Designing a minibinder against a Neolewinella RES superfamily protein

The target is a RES superfamily protein from Neolewinella, or possibly one domain of it, and the binder is a 90-residue miniprotein.

Target sequence: MLVYRIAKKQYIRDLSGTGAKLYGGRWNPKGYAMLYTSENKSLAALEVLVHLSPGTVPDDLIIATLRLPDGEVSDYEGEALSTANPDPPTHRFFAEAGKAWLDSRACLAWKVPSVLIPGEHNILINPSHHTADQIQLEALEPFTFDERFFIW

Starting binder: QKILTLEELVEMIDKAIDEGPEGEKLVEEAINLVEDKDQKKMLKKLLKYHIAYKEGKISEEELEKKDFKIFQDVFPGDIPMSVEEYLKSR

Co-folded model of the target and the binder:
């Protein structure tokens, strides 16, 4: 399975999930390493785009193509993320679900719904899983957002 | 090994608040040994804001917001949440 990640050049080869460990993410509490990737390149780009600081666009972004070992992906089957849910779960709920998934060590990767694009998925990776050293870095390509995304 | 990990350097910055000016000096010296210019600049910003917090110049919430944005700028795809979501989650 191929998954995609965008990061700054100096960190693109670092698959440790340290950034998410230091501050937490939507699916992991602080102190728990998680590597966030996307099922396609366009979703990976959107995930970066929505969190860029106004007036600051990195000029050193790289898009990585990672190959995951076969049979190591499980699906998220919990509460829906969409606004169609009249009482959506809190951020703490999703972070605790991610902690439980990390602690289980059942699979290398976890397919979770994107909050940005309904029907698309991000692929979360447990860096502590025993198959994590089987992830292959297949490609690294320079990435630049089109300047029209930032014309105000 | 001479080069500390990013996690180790962040932990040293956190400790500098508790250890006073001598701790701040040690952390600053460790940051100056970092070879990556962008990582060094980031760590200097973190230390500056942590000192400002210790001196009462910024609030705890303001420190958390600044720290979060510094890390998100370094790891733009690895921390997929807004600063507003982060502040609500704490």

The target's site includes the helix from Thr18 to Leu22, the loop from Tyr23 to Arg26, and residues such as Lys8, Tyr11, His51 and His91. The starting binder cannot be placed on the target with confidence. Each step changes the best design so far and is compared with it. All structures and outcomes here are computed, and none has been tested by experiment.

1. Would changing arginine 90 to alanine strengthen the binder's predicted grip? No, it stays roughly where it was. This residue forms the binder's tail, and neither version has a reliable pose from which to read contacts. The starting design stays.

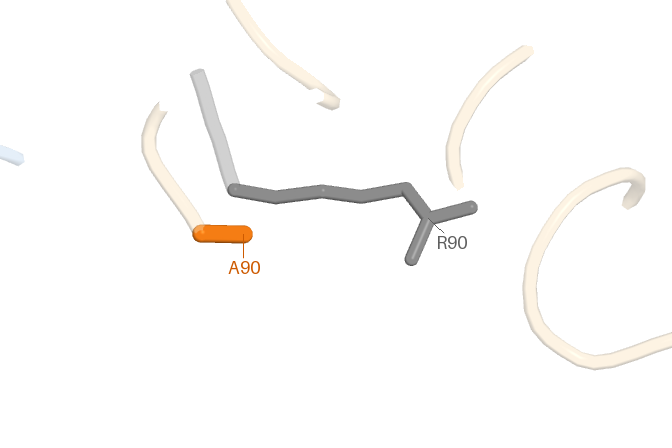
Arginine 90 to alanine, with no target residue close enough to draw; close-ups show the old side chain in gray, the new in orange and target residues in blue. Dashes in these pictures mark polar contacts in a single prediction; only those that persist from model to model count as bonds in the text.

2. Is changing valine 10 to alanine and isoleucine 79 to glutamate predicted to strengthen or weaken binding? To weaken it. The first change shrinks a hydrophobic side chain in helix 1, and the second puts a charge in a loop. The pose remains uncertain, so contacts cannot explain the loss. Both are dropped.

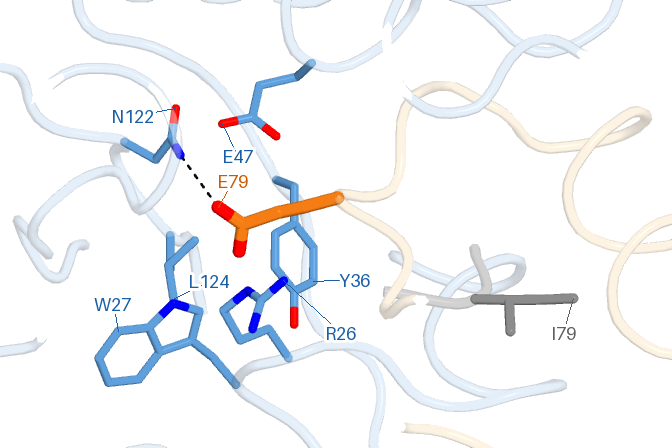
Isoleucine 79 to glutamate near the target's Arg26, Tyr36 and Glu47, with the old binder laid onto the new pose.

3. True or false: changing tyrosine 86 to phenylalanine would favor predicted binding. True. A confident pose emerges, with Phe86 in helix 5 resting against the target's Tyr23. Only a hydroxyl is removed, which suggests that this spot suits a nonpolar ring, since burying an unpaired polar group is costly. The change is kept.

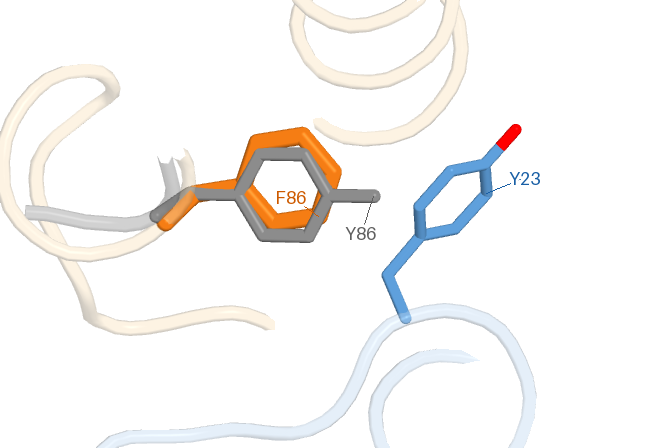
Tyrosine 86 to phenylalanine beside the target's Tyr23.

4. Is predicted binding worse or better on changing methionine 81 to histidine and serine 82 to leucine? Much worse. In the binder's loop, Met81 lies against the target's Gly24, Gly25 and His91, and its backbone hydrogen-bonds to His51, which Ser82 only grazes. The variant has no dependable pose. A polar ring may fit poorly where a flexible chain lay, or leucine may crowd the loop. Neither is kept.

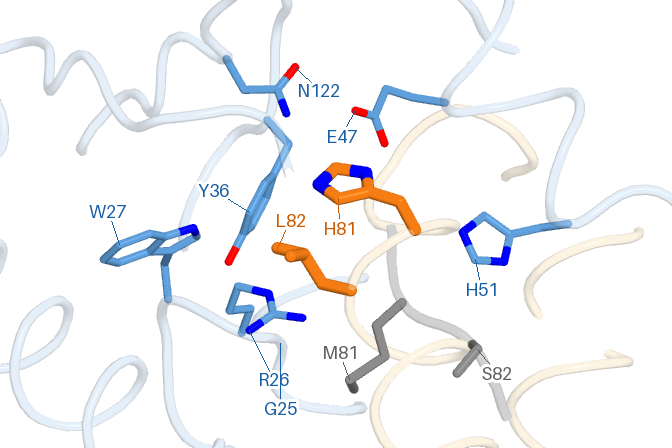
Methionine 81 to histidine and serine 82 to leucine near the target's Gly25, Arg26 and His51.

5. Should we expect more or less avid binding on changing aspartate 67 to tyrosine and glutamate 85 to alanine? Far less avid. Asp67 in helix 4 touches the target's Tyr23, and Glu85 in helix 5 forms a salt bridge with its Arg26. Afterward the pose is uncertain. Alanine cannot pair with arginine, a plausible cause, though tyrosine's bulk may also matter. Both are discarded.

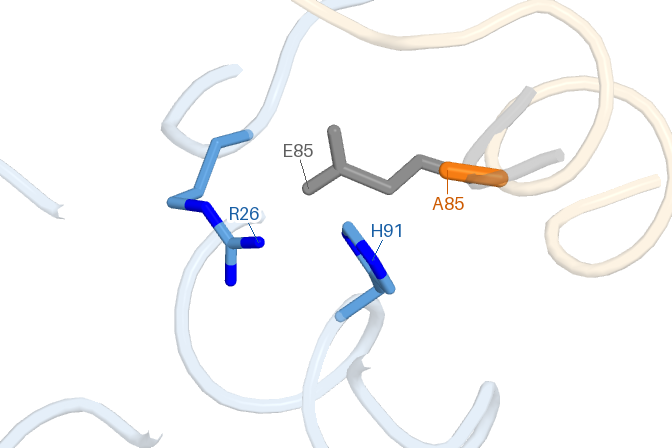
Glutamate 85 to alanine beside the target's Arg26 and His91.

6. Does changing leucine 46 to methionine make predicted binding better, worse or the same? Much better. Both side chains, in helix 3, only brush the target's Tyr23, while the binder's Pro76 gains contact with the target's Lys8. Unbranched methionine may let the binder settle differently, but the contacts hardly account for so large a gain. Met46 is carried forward.

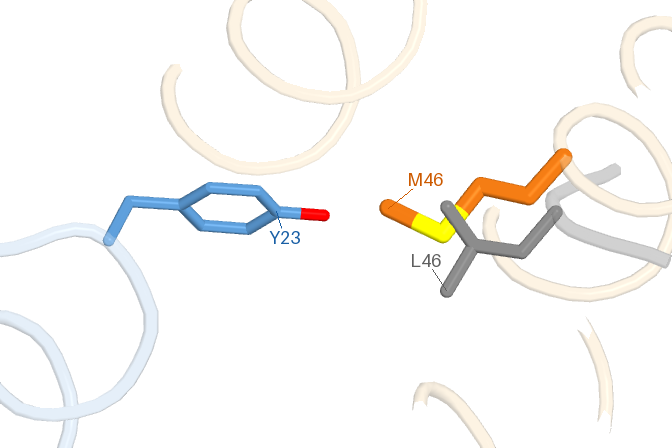
Leucine 46 to methionine beside the target's Tyr23.

7. Would changing phenylalanine 75 to tryptophan strengthen the predicted grip? No, it weakens it greatly. Either ring at this loop position meets the target's Tyr11. The binder's Asp36 gains a hydrogen bond to the target's Gln10, but its Pro76 leaves the target's Lys8. The larger ring may push the loop out of place. Phe75 stays.

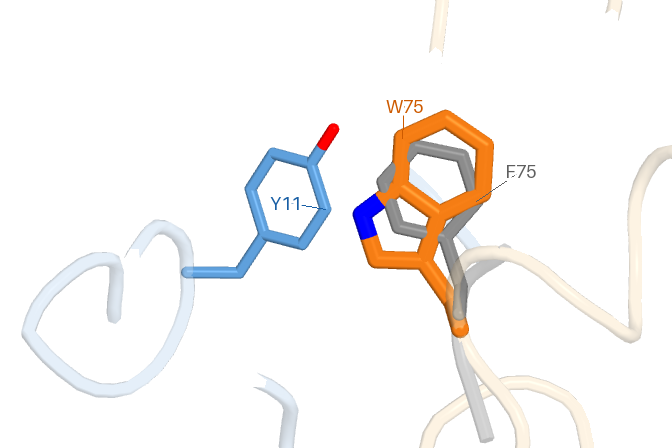
Phenylalanine 75 to tryptophan beside the target's Tyr11.

8. Is changing glutamate 7 to tyrosine and proline 80 to leucine predicted to strengthen or weaken binding? To weaken it. In helix 1, Tyr7 still lies against the target's Lys21 and Leu22 but lacks glutamate's salt bridge to Lys21. In the loop, Leu80 keeps proline's contact with the target's Tyr36, reaches Glu47 and makes a backbone hydrogen bond to Arg26. Neighboring contacts shift, and the binder's Pro76 leaves the target's Lys8. Losing the charge pair or proline's rigidity could outweigh the gains. Both are dropped.

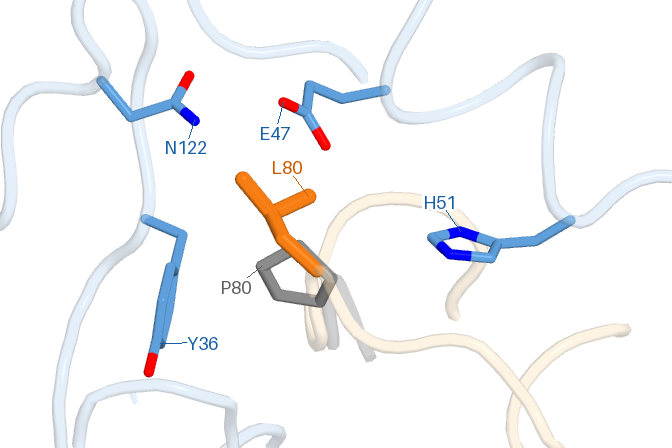
Proline 80 to leucine near the target's Tyr36, Glu47 and His51.

9. True or false: changing valine 74 to phenylalanine would favor predicted binding. False; it would disfavor it. This helix 4 position touches the target's Tyr11 either way, but the binder's Asp36 and Asp38 lose their hydrogen bonds to the target's Tyr11 and Gln10, respectively. The ring probably crowds this polar patch. Val74 stays.

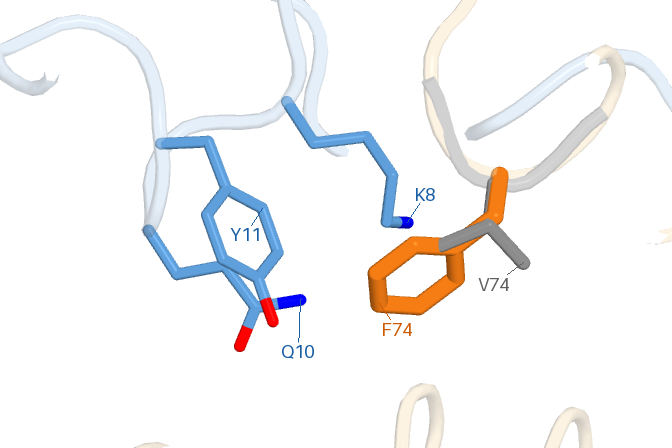
Valine 74 to phenylalanine near the target's Lys8, Gln10 and Tyr11.

10. Is predicted binding worse or better on changing methionine 46 to alanine? Much worse. The light touch on the target's Tyr23 disappears, and the binder's loop rearranges: Pro76 trades the target's Lys8 for Val48, while Asp78 and Ile79 gain contacts with the target's Ala20 and Tyr23. Since leucine also trails methionine, a long, flexible side chain may be what supports the arrangement. Met46 stays.

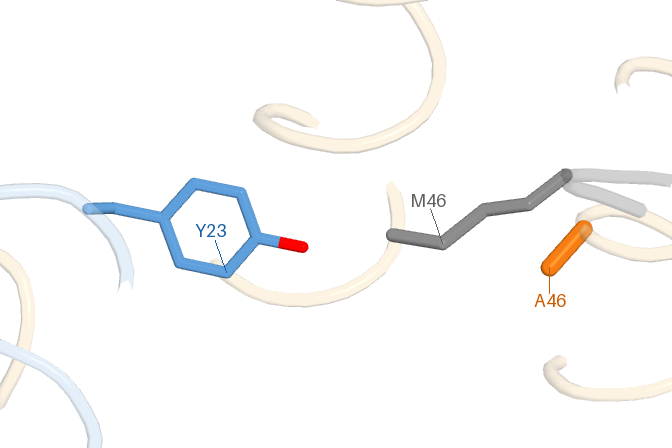
Methionine 46 to alanine beside the target's Tyr23.

11. Should we expect more or less avid binding on changing phenylalanine 71 to valine and proline 76 to valine? More avid. Val71 in helix 4 keeps the target's Leu22 and Tyr23 but gives up Gly19, which the binder's Phe75 now covers. Val76 in the loop keeps the target's Lys8 and adds Pro58. The binder's Met46 settles against the target's Tyr23, and its Asp73 backbone hydrogen-bonds to the target's Lys8, although a few other contacts fade. Compact side chains may allow a closer fit, but neither change can take the credit alone. Both are kept.

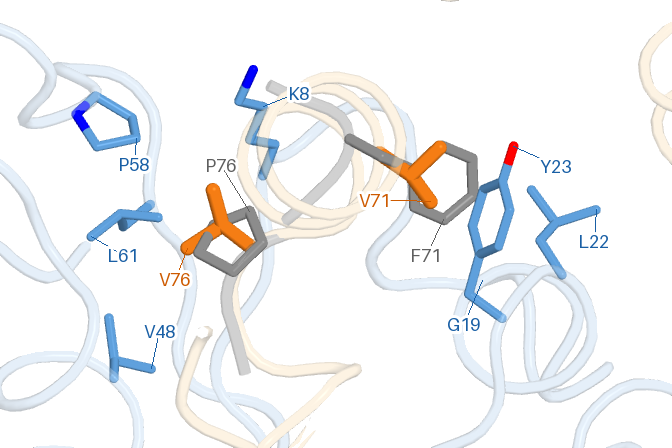
Phenylalanine 71 to valine and proline 76 to valine among the target's Lys8, Leu22, Tyr23 and Pro58.

12. Does changing glutamine 39 to isoleucine and aspartate 78 to tyrosine make predicted binding better, worse or the same? Much worse. Gln39 in helix 3 only skims the target's Tyr11, whereas Asp78 in the loop forms a salt bridge with its Arg5. The variant cannot be placed reliably. The missing charge is the likelier cause, though it is not tested separately. Neither is kept.

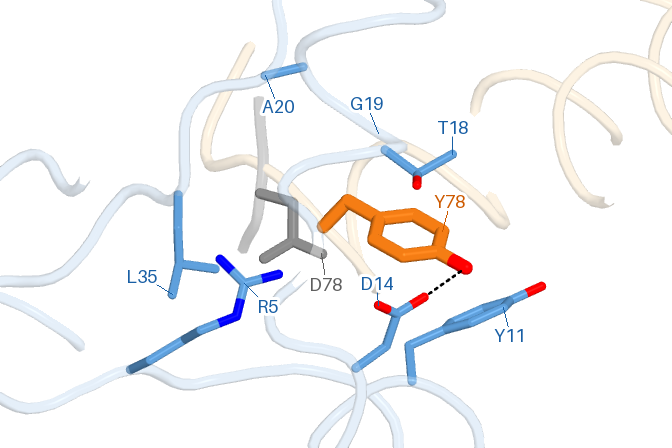
Aspartate 78 to tyrosine near the target's Arg5, Gly19 and Ala20.

13. Would changing aspartate 18 to glutamate and aspartate 67 to serine strengthen the predicted grip? No, it stays about the same. Position 18 in helix 1 makes no lasting target contact. Ser67 touches the target's Tyr23 more lightly than aspartate does, while the binder's Phe68 gains contact with that ring. The binder's Val76 reaches the target's Leu61, and its Met81 loses the hydrogen bond to the target's His51. Position 67 apparently needs no charge. The best design so far stands.

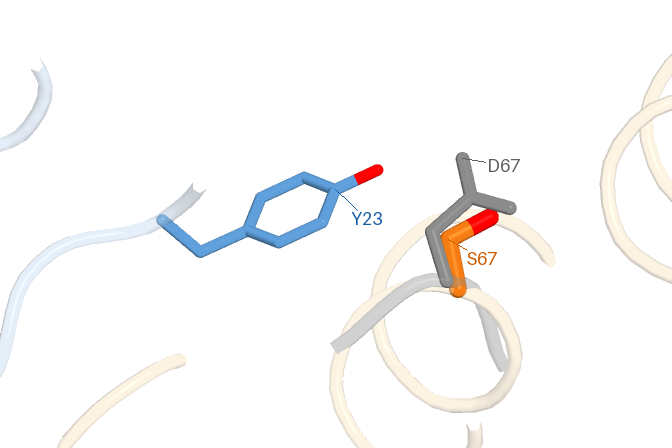
Aspartate 67 to serine beside the target's Tyr23.

14. Is changing glutamate 7 to arginine and lysine 69 to asparagine predicted to strengthen or weaken binding? To weaken it greatly. Glu7 pairs with the target's Lys21, and Lys69 in helix 4 hydrogen-bonds to the backbone of the target's His51. Neither replacement holds a contact, and the binder's Met81 also loses its bond to His51. Arginine may be repelled by Lys21, and asparagine may be too short to reach. Both are discarded.

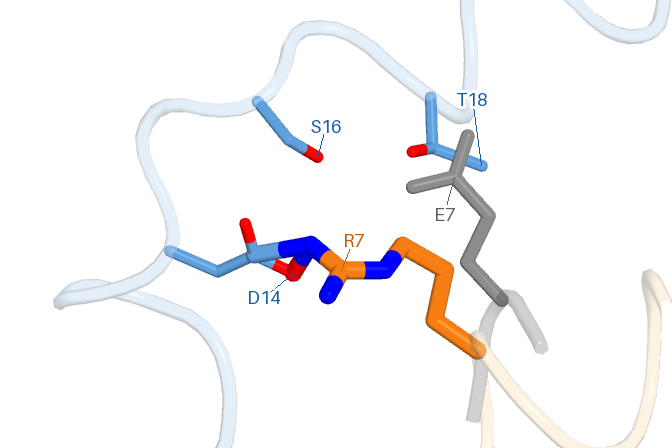
Glutamate 7 to arginine near the target's Asp14, Ser16 and Thr18, with the old binder laid onto the new pose.

15. True or false: changing isoleucine 13 to valine would favor predicted binding. False; it would be essentially unaffected. Neither side chain has a steady hold on the target, and helix 1 seems to tolerate one carbon fewer here. Ile13 stays.

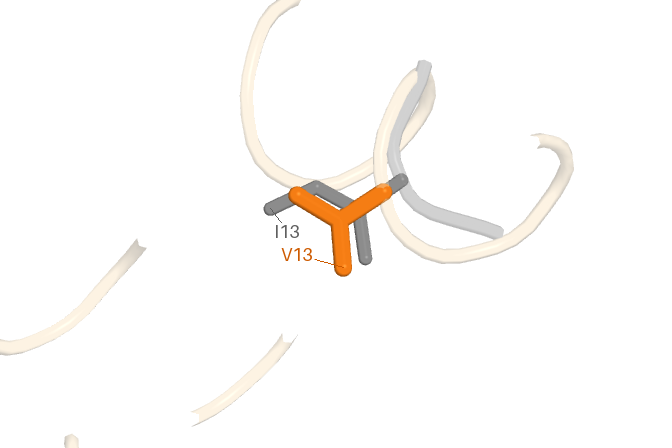
Isoleucine 13 to valine, with no target residue close enough to draw.

16. Is predicted binding worse or better on changing valine 71 to phenylalanine and glutamine 72 to aspartate? Much worse. In helix 4, Val71 sits against the target's Leu22 and Tyr23, and Gln72 grazes its His51. The variant's pose is uncertain. Earlier designs accommodate Phe71, so the trouble may be the new charge, or the ring's fit now that Val76 is present. Both are dropped.

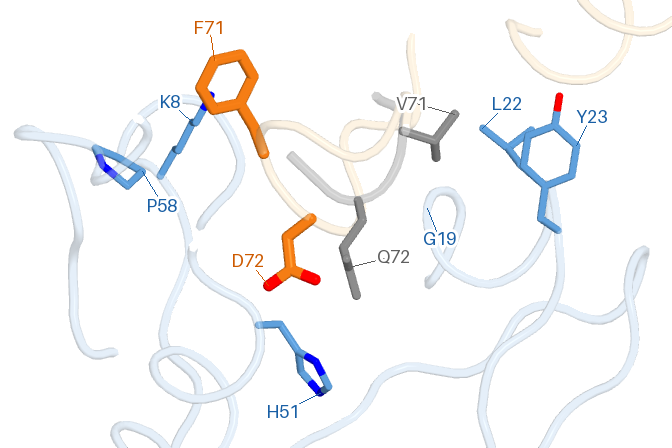
Valine 71 to phenylalanine and glutamine 72 to aspartate near the target's Leu22, Tyr23 and His51, with the variant laid onto the earlier design's pose.

17. Should we expect more or less avid binding on changing leucine 43 to valine? Less avid. Neither residue, in helix 3, makes a lasting target contact, yet the binder's Asp73 loses its backbone hydrogen bond to the target's Lys8. Leucine may support the interface from within the binder. Leu43 stays.

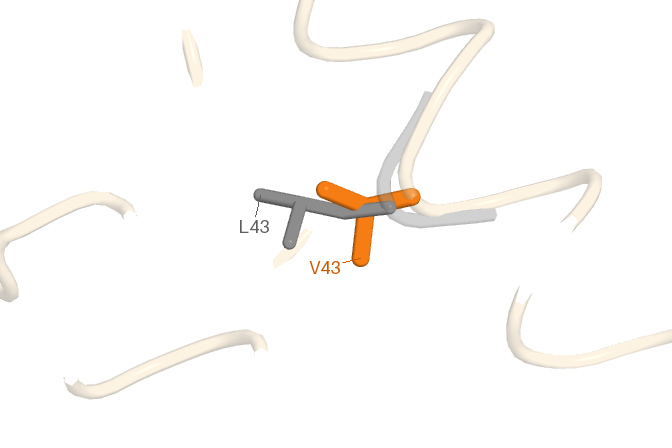
Leucine 43 to valine, with no target residue close enough to draw.

18. Does changing aspartate 18 to glutamate alone make predicted binding better, worse or the same? About the same. The charge is preserved, and neither side chain engages the target. Asp18 stays.

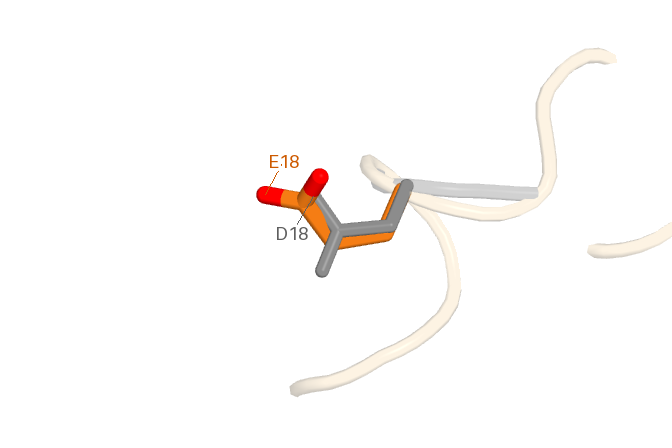
Aspartate 18 to glutamate, with no target residue close enough to draw.

The best design overall comes from step 11 and carries leucine 46 to methionine, phenylalanine 71 to valine, proline 76 to valine and tyrosine 86 to phenylalanine. It has a confidently modelled interface and is predicted to bind far better than the start.

Final binder: QKILTLEELVEMIDKAIDEGPEGEKLVEEAINLVEDKDQKKMLKKMLKYHIAYKEGKISEEELEKKDFKIVQDVFVGDIPMSVEEFLKSR

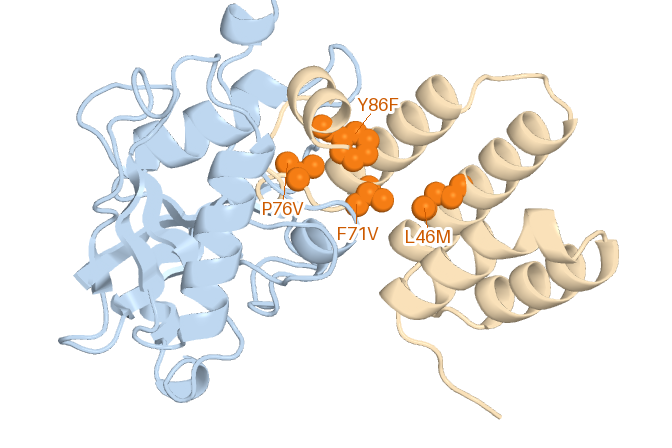
The whole final complex, with the target pale blue, the binder pale orange and side chains that differ from the start as orange spheres.

The predictions favor a binder that surrounds the target's Leu22 and Tyr23 with nonpolar side chains: flexible methionine at 46, a ring without a hydroxyl at 86, and valine at 71, paired with another at 76 against the target's Lys8 and Pro58. The binder's loop adds Phe75 and Ile79 over the target's Gly19, Pro80 on its Tyr36, and Met81 on its Gly25 and His91.

They also favor keeping the binder's acidic Glu7, Asp78 and Glu85 opposite the target's Lys21, Arg5 and Arg26, although each is altered only alongside another change. Hydrogen bonds complete the interface, from the binder's Asp36 and Asp38 to the target's Gln10 and Tyr11 patch, and from its Lys69 to the target's His51 backbone. The predictions argue against larger side chains at 74 and 75 beside the target's Tyr11, and against shorter ones at 43 and 46, which matter despite little direct contact.